Student: This site presents exposed hydrophobic side chains, including leucine and tryptophan, with charged residues close by. How does a binder cover the greasy surface while accommodating its polar neighbours? The target is a general stress protein FMN-binding split barrel domain-containing protein from Acetobacteraceae.

Target sequence: MAHAISDDEARIKVRELVKKIGLVMLVTSDDDGALHSRPMAVMGLEQDKVWFFTDVESPKTLEIGRDHDVLLACANPAGQEFVSVTGRAKVMQDEAKQKELWSEAARLWFPKGHKSENLAIIEVEMLGAEYWDSPGSKVLFAYGYVKALVAGKTPDTGEHSKVKFERI

Starting minibinder, 68 residues: HEYVLRPLTEEQHIEAGAQYYQRYLELRGQGLKPLDAIAKVIDEVEKRYNEDNSAKILAYFKEYFPGV

Co-folded model of the target and the binder:
């Protein structure tokens, strides 16, 4: 008998895996619809939000602006841990949040510290996720949707069954 | 290791940057998360080199980390 993973359990797991992986690919689309990606360091994560630091003048920052569909591709192959996060990104400058998120590792990119003039935040609101955290296992998770199991249907046998989520 | 006060050459900054990238990989092999390993390297550089040398060494170390 399989148990559906609760929304809270899935959110915790996604947050744990993304934090553990720590360096993730941020995937964006340009004006022509072509996809581009680059490694980004996770500076913070709470609830439905993931934060990165960026240079406010960088091309990716200008491309994102106030509202941009993104994907976070997270991989730790040695641990068989993978996460795909669908989200929406925006860029902001907020001194209090930048100080809160500050890590000494960030001095590699921002030597003047959290007061660096070009320091900005990319905030990603997580809208859905799919993760793998052991061989042969997979869990789908959607933020902002009510999880529902289709009554009377049996998923495929074995540990590879999916949990379906439906919009309210 | 003794604290280094004298100015280093550009070639020495480049070589130190590469050596600290190898140190980063060693720390990752010990299980440190990426940000923790980076922070540890920064701390080790700043404990060994003065401010000017540290900045230049860390600039070359940074080139091993695309993105941002």
């Amino acid at each position: 008998m399989a148990h559906a993973i609760s929304d809270d359990e899935a959110r915790i797991k996604v947050r744990e895996l993304v934090k553990k992986i720590g360096l993730v690919m941020l995937v964006t689309s340009d004006d022509d619809g072509a996809l581009h990606s680059r490694p980004m360091a996770v500076m913070g994560l709470e609830q439905d939000k993931v934060w990165f630091f960026t240079d406010v003048e960088s091309p990716k920052t200008l491309e994102i602006g106030r509202d941009h569909d993104v994907l976070l591709a997270c991989a730790n192959p040695a641990g068989q841990e993978f996460v795909s996060v669908t989200g929406r990104a925006k860029v902001m400058q907020d001194e209090a949040k930048q100080k809160e998120l500050w890590s000494e590792a960030a001095r590699l990119w921002f030597p003047k510290g959290h007061k660096s003039e070009n320091l900005a935040i990319i905030e990603v609101e997580m809208l859905g996720a799919e993760y793998w955290d052991s061989p042969g296992s997979k869990v789908l998770f959607a933020y902002g949707y009510v999880k529902a199991l289709v009554a009377g249907k049996t998923p495929d046998t074995g540990e590879h069954s999916k949990v379906k989520f439906e919009r309210i | 290791h003794e604290y280094v006060l004298r100015p280093l050459t550009e070639e020495q900054h480049i070589e130190a940057g590469a050596q600290y990238y190898q140190r980063y990989l060693e720390l990752r092999g010990q299980g440190l998360k990426p940000l923790d390993a980076i922070a540890k390297v920064i701390d080790e550089v700043e404990k060994r080199y003065n401010e000017d040398n540290s900045a230049k060494i860390l600039a070359y170390f940074k080139e091993y980390f695309p993105g941002v």

Tutor: The binder's second helix lies against target A105, R107, L108 and W109, while its third helix and closing loop also reach L108 and W109. Every structure and effect on binding here is computed, not measured. Each candidate is compared with the reference, the best design so far.

Student: What does Y24I do to binding strength?

Tutor: Predicted strength decreases, so the start remains the reference. Binder Y24, in the first helix, only grazes target L23, yet with isoleucine no reliable bound arrangement emerges. That faint contact doesn't explain the loss.

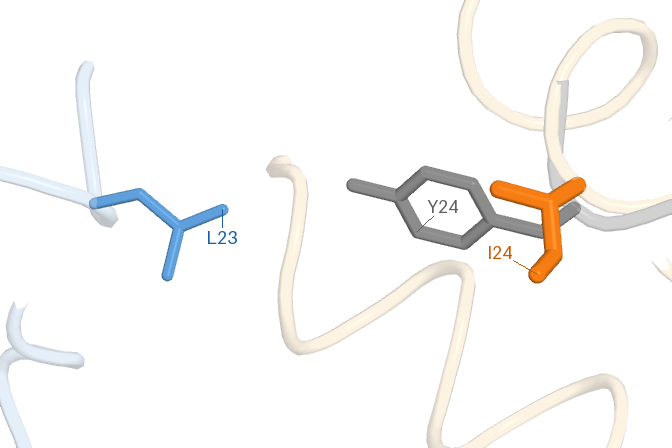
Y24I beside target L23, overlaid on the earlier pose, with the old side chain gray, the new one orange and target residues blue. The close-ups each come from a single predicted structure, whose polar contacts are dashed; the discussion ignores those that don't recur across predictions.

Student: How does Y24K+K62F affect the bound state?

Tutor: It is strongly destabilised in the prediction, and the pair is dropped. Binder K62, in the third helix, rests against target L108 and W109, but the candidate cannot be placed with confidence. Since Y24 changes too, neither mutation takes the blame alone.

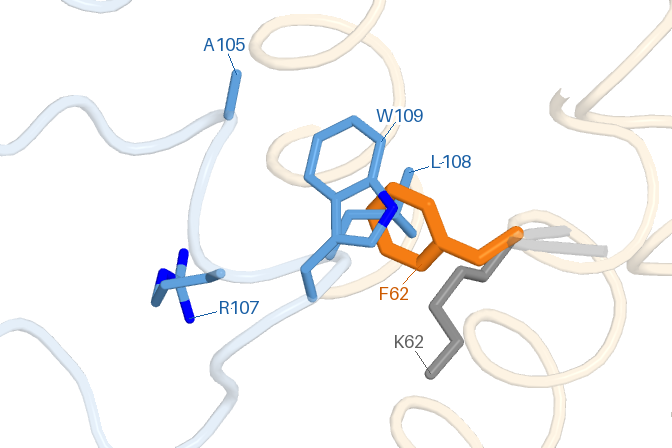
K62F overlaid on the earlier pose, with target A105, R107, L108 and W109.

Student: Is binding better after I42V?

Tutor: No, it's predicted to be worse, so I42 stays. This second-helix residue touches target A105 and R107. Valine is one carbon smaller and may fall short of them, although the candidate's placement is uncertain.

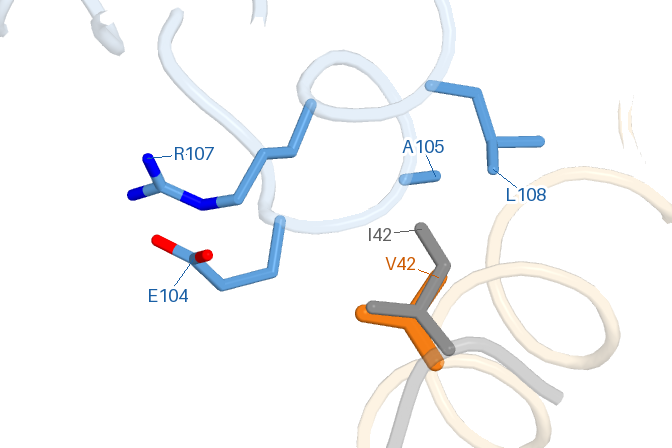
I42V with target E104, A105, R107 and L108.

Student: Does K62Q+G67L improve recognition of the target?

Tutor: No, modelled recognition is about the same, and the reference stands. Binder Q62 still lies against target L108 and W109 and adds a hydrogen bond to the L108 backbone. In the binder's closing loop, L67 keeps glycine's backbone hydrogen bond to target W109. An extra hydrogen bond need not bring a net gain.

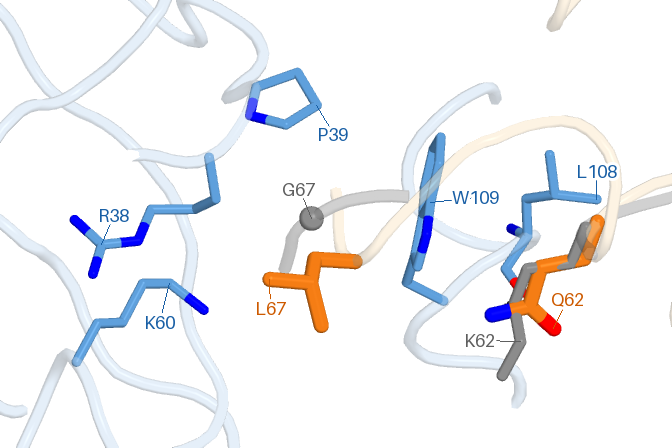
K62Q+G67L with target P39, K60, L108 and W109.

Student: Would ordering L58I+F65G give me a better binder?

Tutor: No, a far worse one is expected, so neither is kept. Binder L58, in the third helix, meets target L108, and F65, in the closing loop, covers target L108 and W109. The candidate has no dependable docking. Glycine removes a hydrophobic side chain and loosens the backbone, a plausible cost, though isoleucine's different branching may contribute.

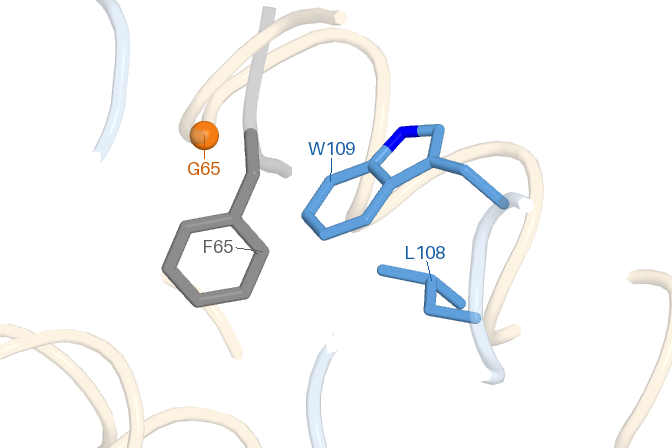
F65G with target L108 and W109.

Student: What is the impact of Y24K+I42F on binding strength?

Tutor: Computed strength falls sharply, and the reference is unchanged. The binder's Y24 near target L23 and its I42 against target A105 and R107 are both replaced, leaving no trustworthy new contacts. Phenylalanine might crowd the target helix, but its effect cannot be separated from the lysine's.

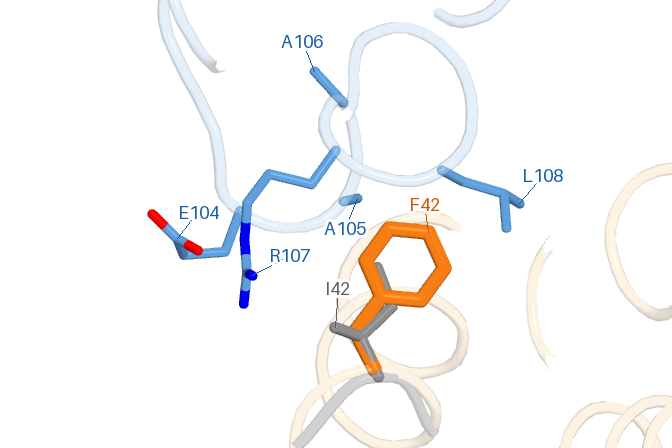
I42F overlaid on the earlier pose, with target A105, R107 and L108.

Student: How would you characterise the bound state after A39V+E46Y?

Tutor: It is modelled as much less stable, so both are set aside. In the binder's second helix, A39 sits against target A105 and E46 forms a salt bridge with target R107. Valine adds bulk and tyrosine removes the charge, but with no clear bound arrangement the cause stays open.

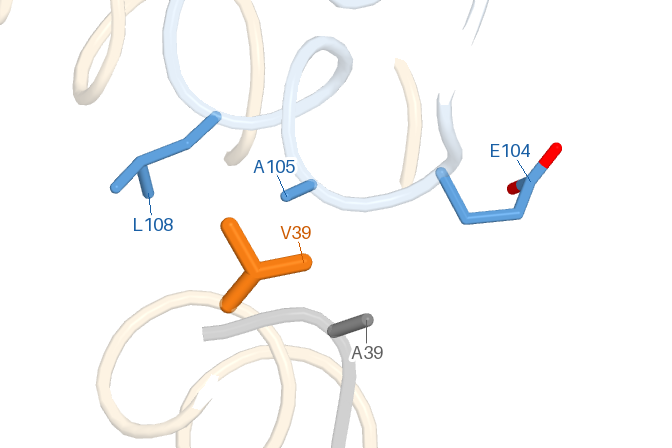
A39V overlaid on the earlier pose, with target E104, A105 and L108.

Student: Is binding better after K62R+G67N, or not?

Tutor: Better, the prediction says, and this becomes the reference. Binder R62 keeps lysine's contacts with target L108 and W109. N67 loses glycine's backbone hydrogen bond and only brushes target K60 and W109. Arginine's flat, charged end often suits tryptophan and may help here, but neither mutation is isolated.

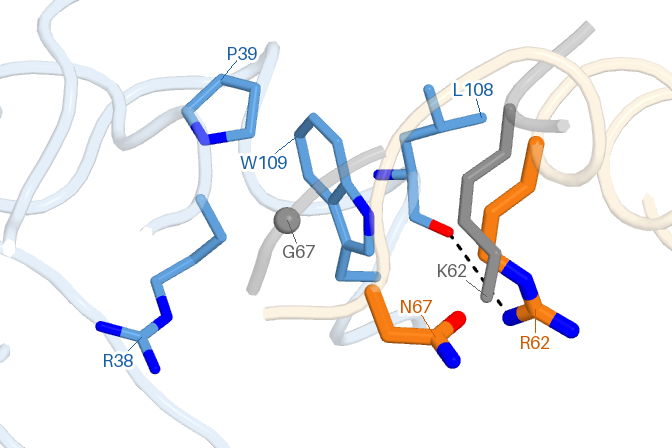
K62R+G67N with target R38, P39, L108 and W109.

Student: Does R62V+P66W confer improved recognition?

Tutor: No, predicted recognition worsens greatly, and the pair is discarded. In the reference, binder R62 covers target L108 and W109, while loop residue P66 touches target P39 and hydrogen-bonds through its backbone to target W109. The candidate finds no convincing placement. Lost reach at 62 or lost proline rigidity could be responsible.

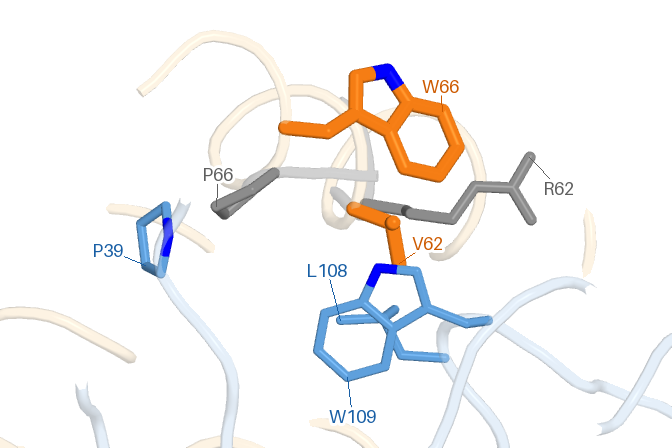
R62V+P66W overlaid on the earlier pose, with target P39, L108 and W109.

Student: Would P34M give me a better binder than I have now?

Tutor: Yes, a better one is predicted, and it becomes the reference. Binder P34, in the second helix, hardly reaches target L23, whereas methionine settles against it. The longer, flexible hydrophobic chain probably fills space that proline leaves open.

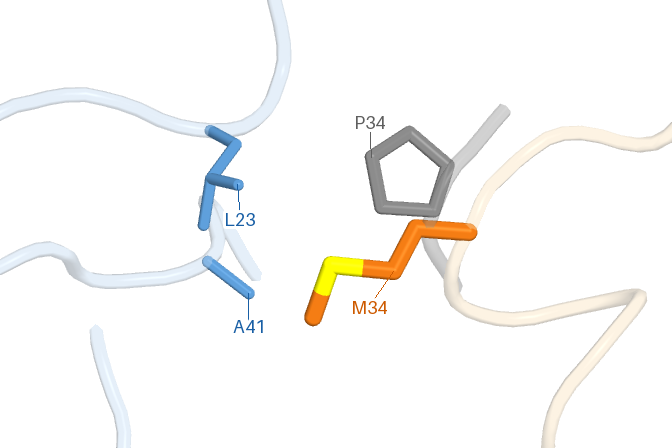
P34M with target L23 and A41.

Student: How does F61L+N67G change binding strength?

Tutor: Computed strength increases, and both mutations carry forward. In the binder's third helix, L61 contacts target L108 as phenylalanine does. The restored G67 lightly touches target P39 and W109, and binder V68 gains a backbone hydrogen bond to target T54. The loop may settle more comfortably, though the credit belongs to the pair.

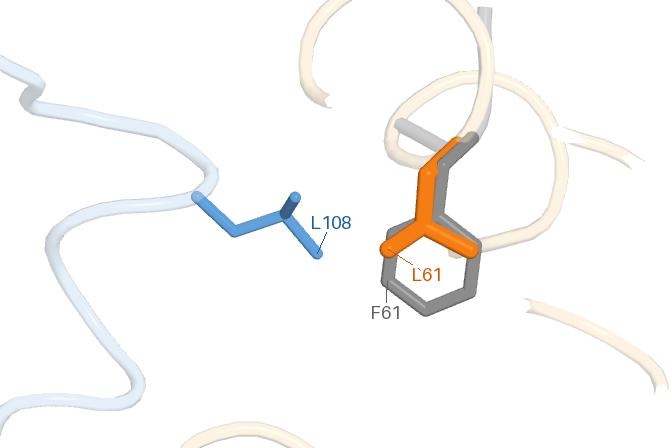
F61L with target L108.

Student: What does F65I do to the bound state?

Tutor: It is stabilised in the model, giving a new reference. Binder I65 keeps the contact with target L108 and trades packing against W109 for a backbone hydrogen bond to it. Binder M34 now reaches target W109, V68 meets target F53, and G67 forms a backbone-to-backbone hydrogen bond with target A41.

In exchange, binder L58 leaves target L108, and the backbone bonds from P66 to target W109 and from V68 to target T54 disappear. A smaller hydrophobic side chain seems to allow a better overall fit.

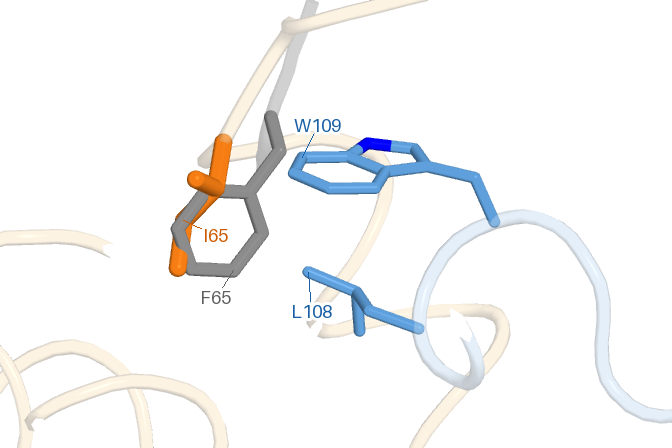
F65I with target L108 and W109.

Student: Is binding better after E51K+A55E?

Tutor: No, it's predicted to be essentially unchanged, so the reference stays. Both positions lie in the binder's third helix and make no lasting target contact before or after, which probably explains why the charge changes matter little.

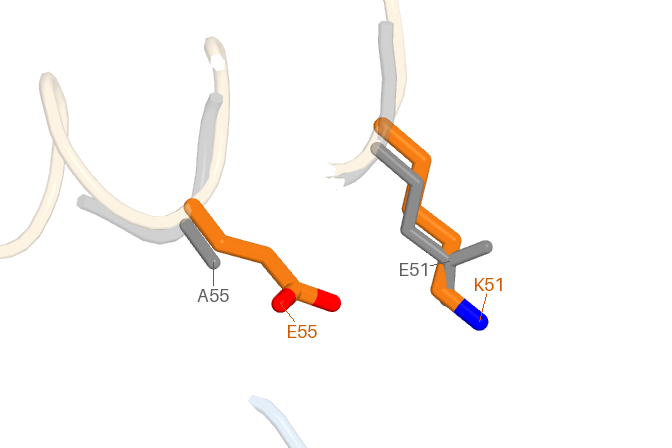
E51K+A55E, with no target residue near enough to draw.

Student: Does A39L+R62D improve recognition?

Tutor: No, computed recognition is far poorer, and neither is kept. In the reference, binder A39 nestles against target E104 and A105, while R62 lies on target L108 and W109 and hydrogen-bonds to the L108 backbone. The candidate's binding position is unresolved. Aspartate lacks arginine's reach and cannot donate that bond, which may matter alongside leucine's bulk.

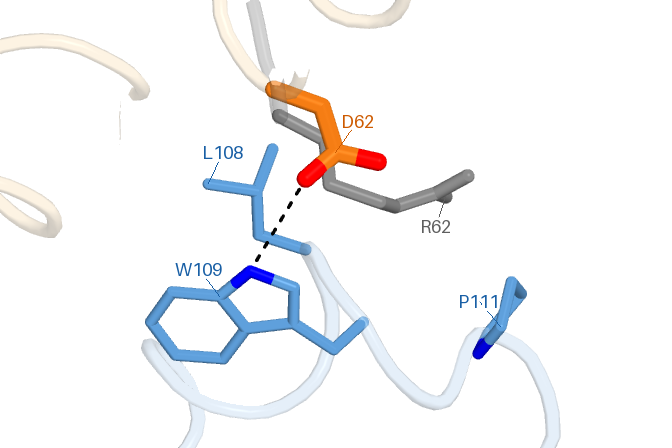
R62D with target L108, W109 and P111.

Student: Would ordering E46W+R62V get me a better binder?

Tutor: No, the prediction is for a much worse one, so the reference holds. Binder W46 only skims target R107, losing the salt bridge. V62 still touches target L108 and W109 but loses the hydrogen bond to the L108 backbone. Either lost interaction, or the bulky tryptophan, could contribute.

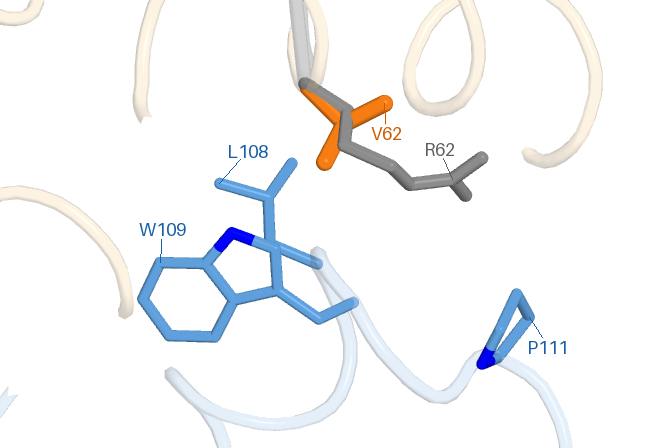
R62V with target L108, W109 and P111.

Student: What happens to binding strength with I38L+A39W?

Tutor: It is predicted to decrease, and the pair is dropped. In the binder's second helix, L38 retains isoleucine's contacts with target A105, L108 and W109. W39 keeps target E104 but loses A105, and binder I42 loses target R107. The changed shapes may nudge the helices apart.

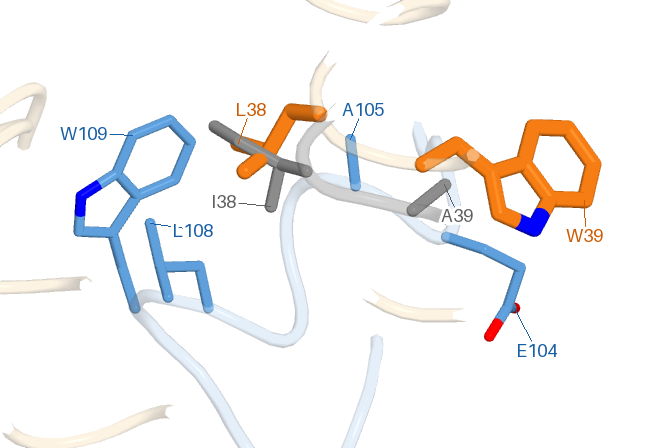
I38L+A39W with target E104, A105, L108 and W109.

Student: How would you characterise the impact of L5S+E46Q on the bound state?

Tutor: It is predicted to be stabilised, and this becomes the reference. Binder position 5, in a loop, has no persistent target contact with either residue. Q46 gives up the salt bridge and merely grazes target R107, while binder L58 regains target L108. The salt bridge appears dispensable here, though these contacts don't establish which mutation helps.

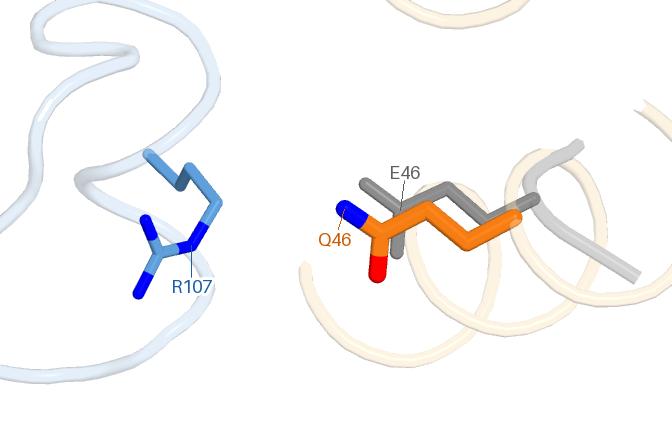
E46Q with target R107.

Student: Which design ranks highest overall?

Tutor: That candidate, with a confidently modelled interface and predicted binding far better than the start's. It carries L5S+P34M+E46Q+F61L+K62R+F65I.

Its sequence: HEYVSRPLTEEQHIEAGAQYYQRYLELRGQGLKMLDAIAKVIDEVQKRYNEDNSAKILAYLREYIPGV

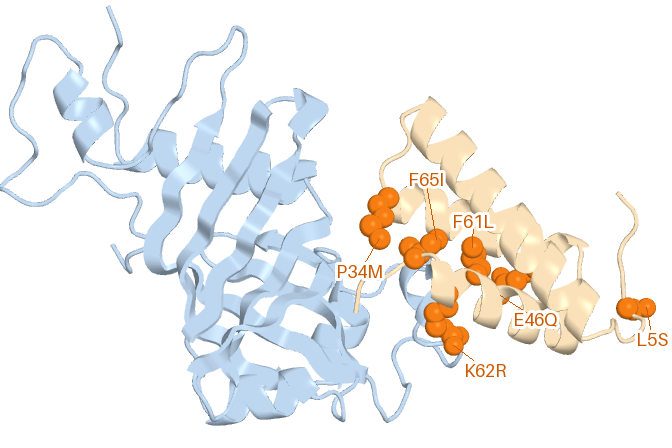
The whole final complex, with the target pale blue, the binder pale orange and side chains that differ from the start as orange spheres.

Student: So what does this target want from a binder?

Tutor: The predictions favor closely fitted aliphatic side chains around target A105, L108 and W109, supplied by binder L35, I38, A39, I42, L58, L61 and I65. At binder 34 they favor a long hydrophobic chain, with methionine reaching target L23, A41 and W109. At binder 62 they favor length and a polar tip, as in arginine, which both packs and bonds to the target L108 backbone. In the closing loop, binder P66 meets target P39, G67 pairs with the target A41 backbone, and V68 covers target F53, W109 and F110. Binder 46 needs no negative charge.

On the binder, the predictions argue for keeping Y24 and against shortening I42. They also disfavor enlarging A39 or I42, large aromatics at 46 or 66, glycine at 65, and short or aromatic residues at 62, though those warnings rest on paired mutations.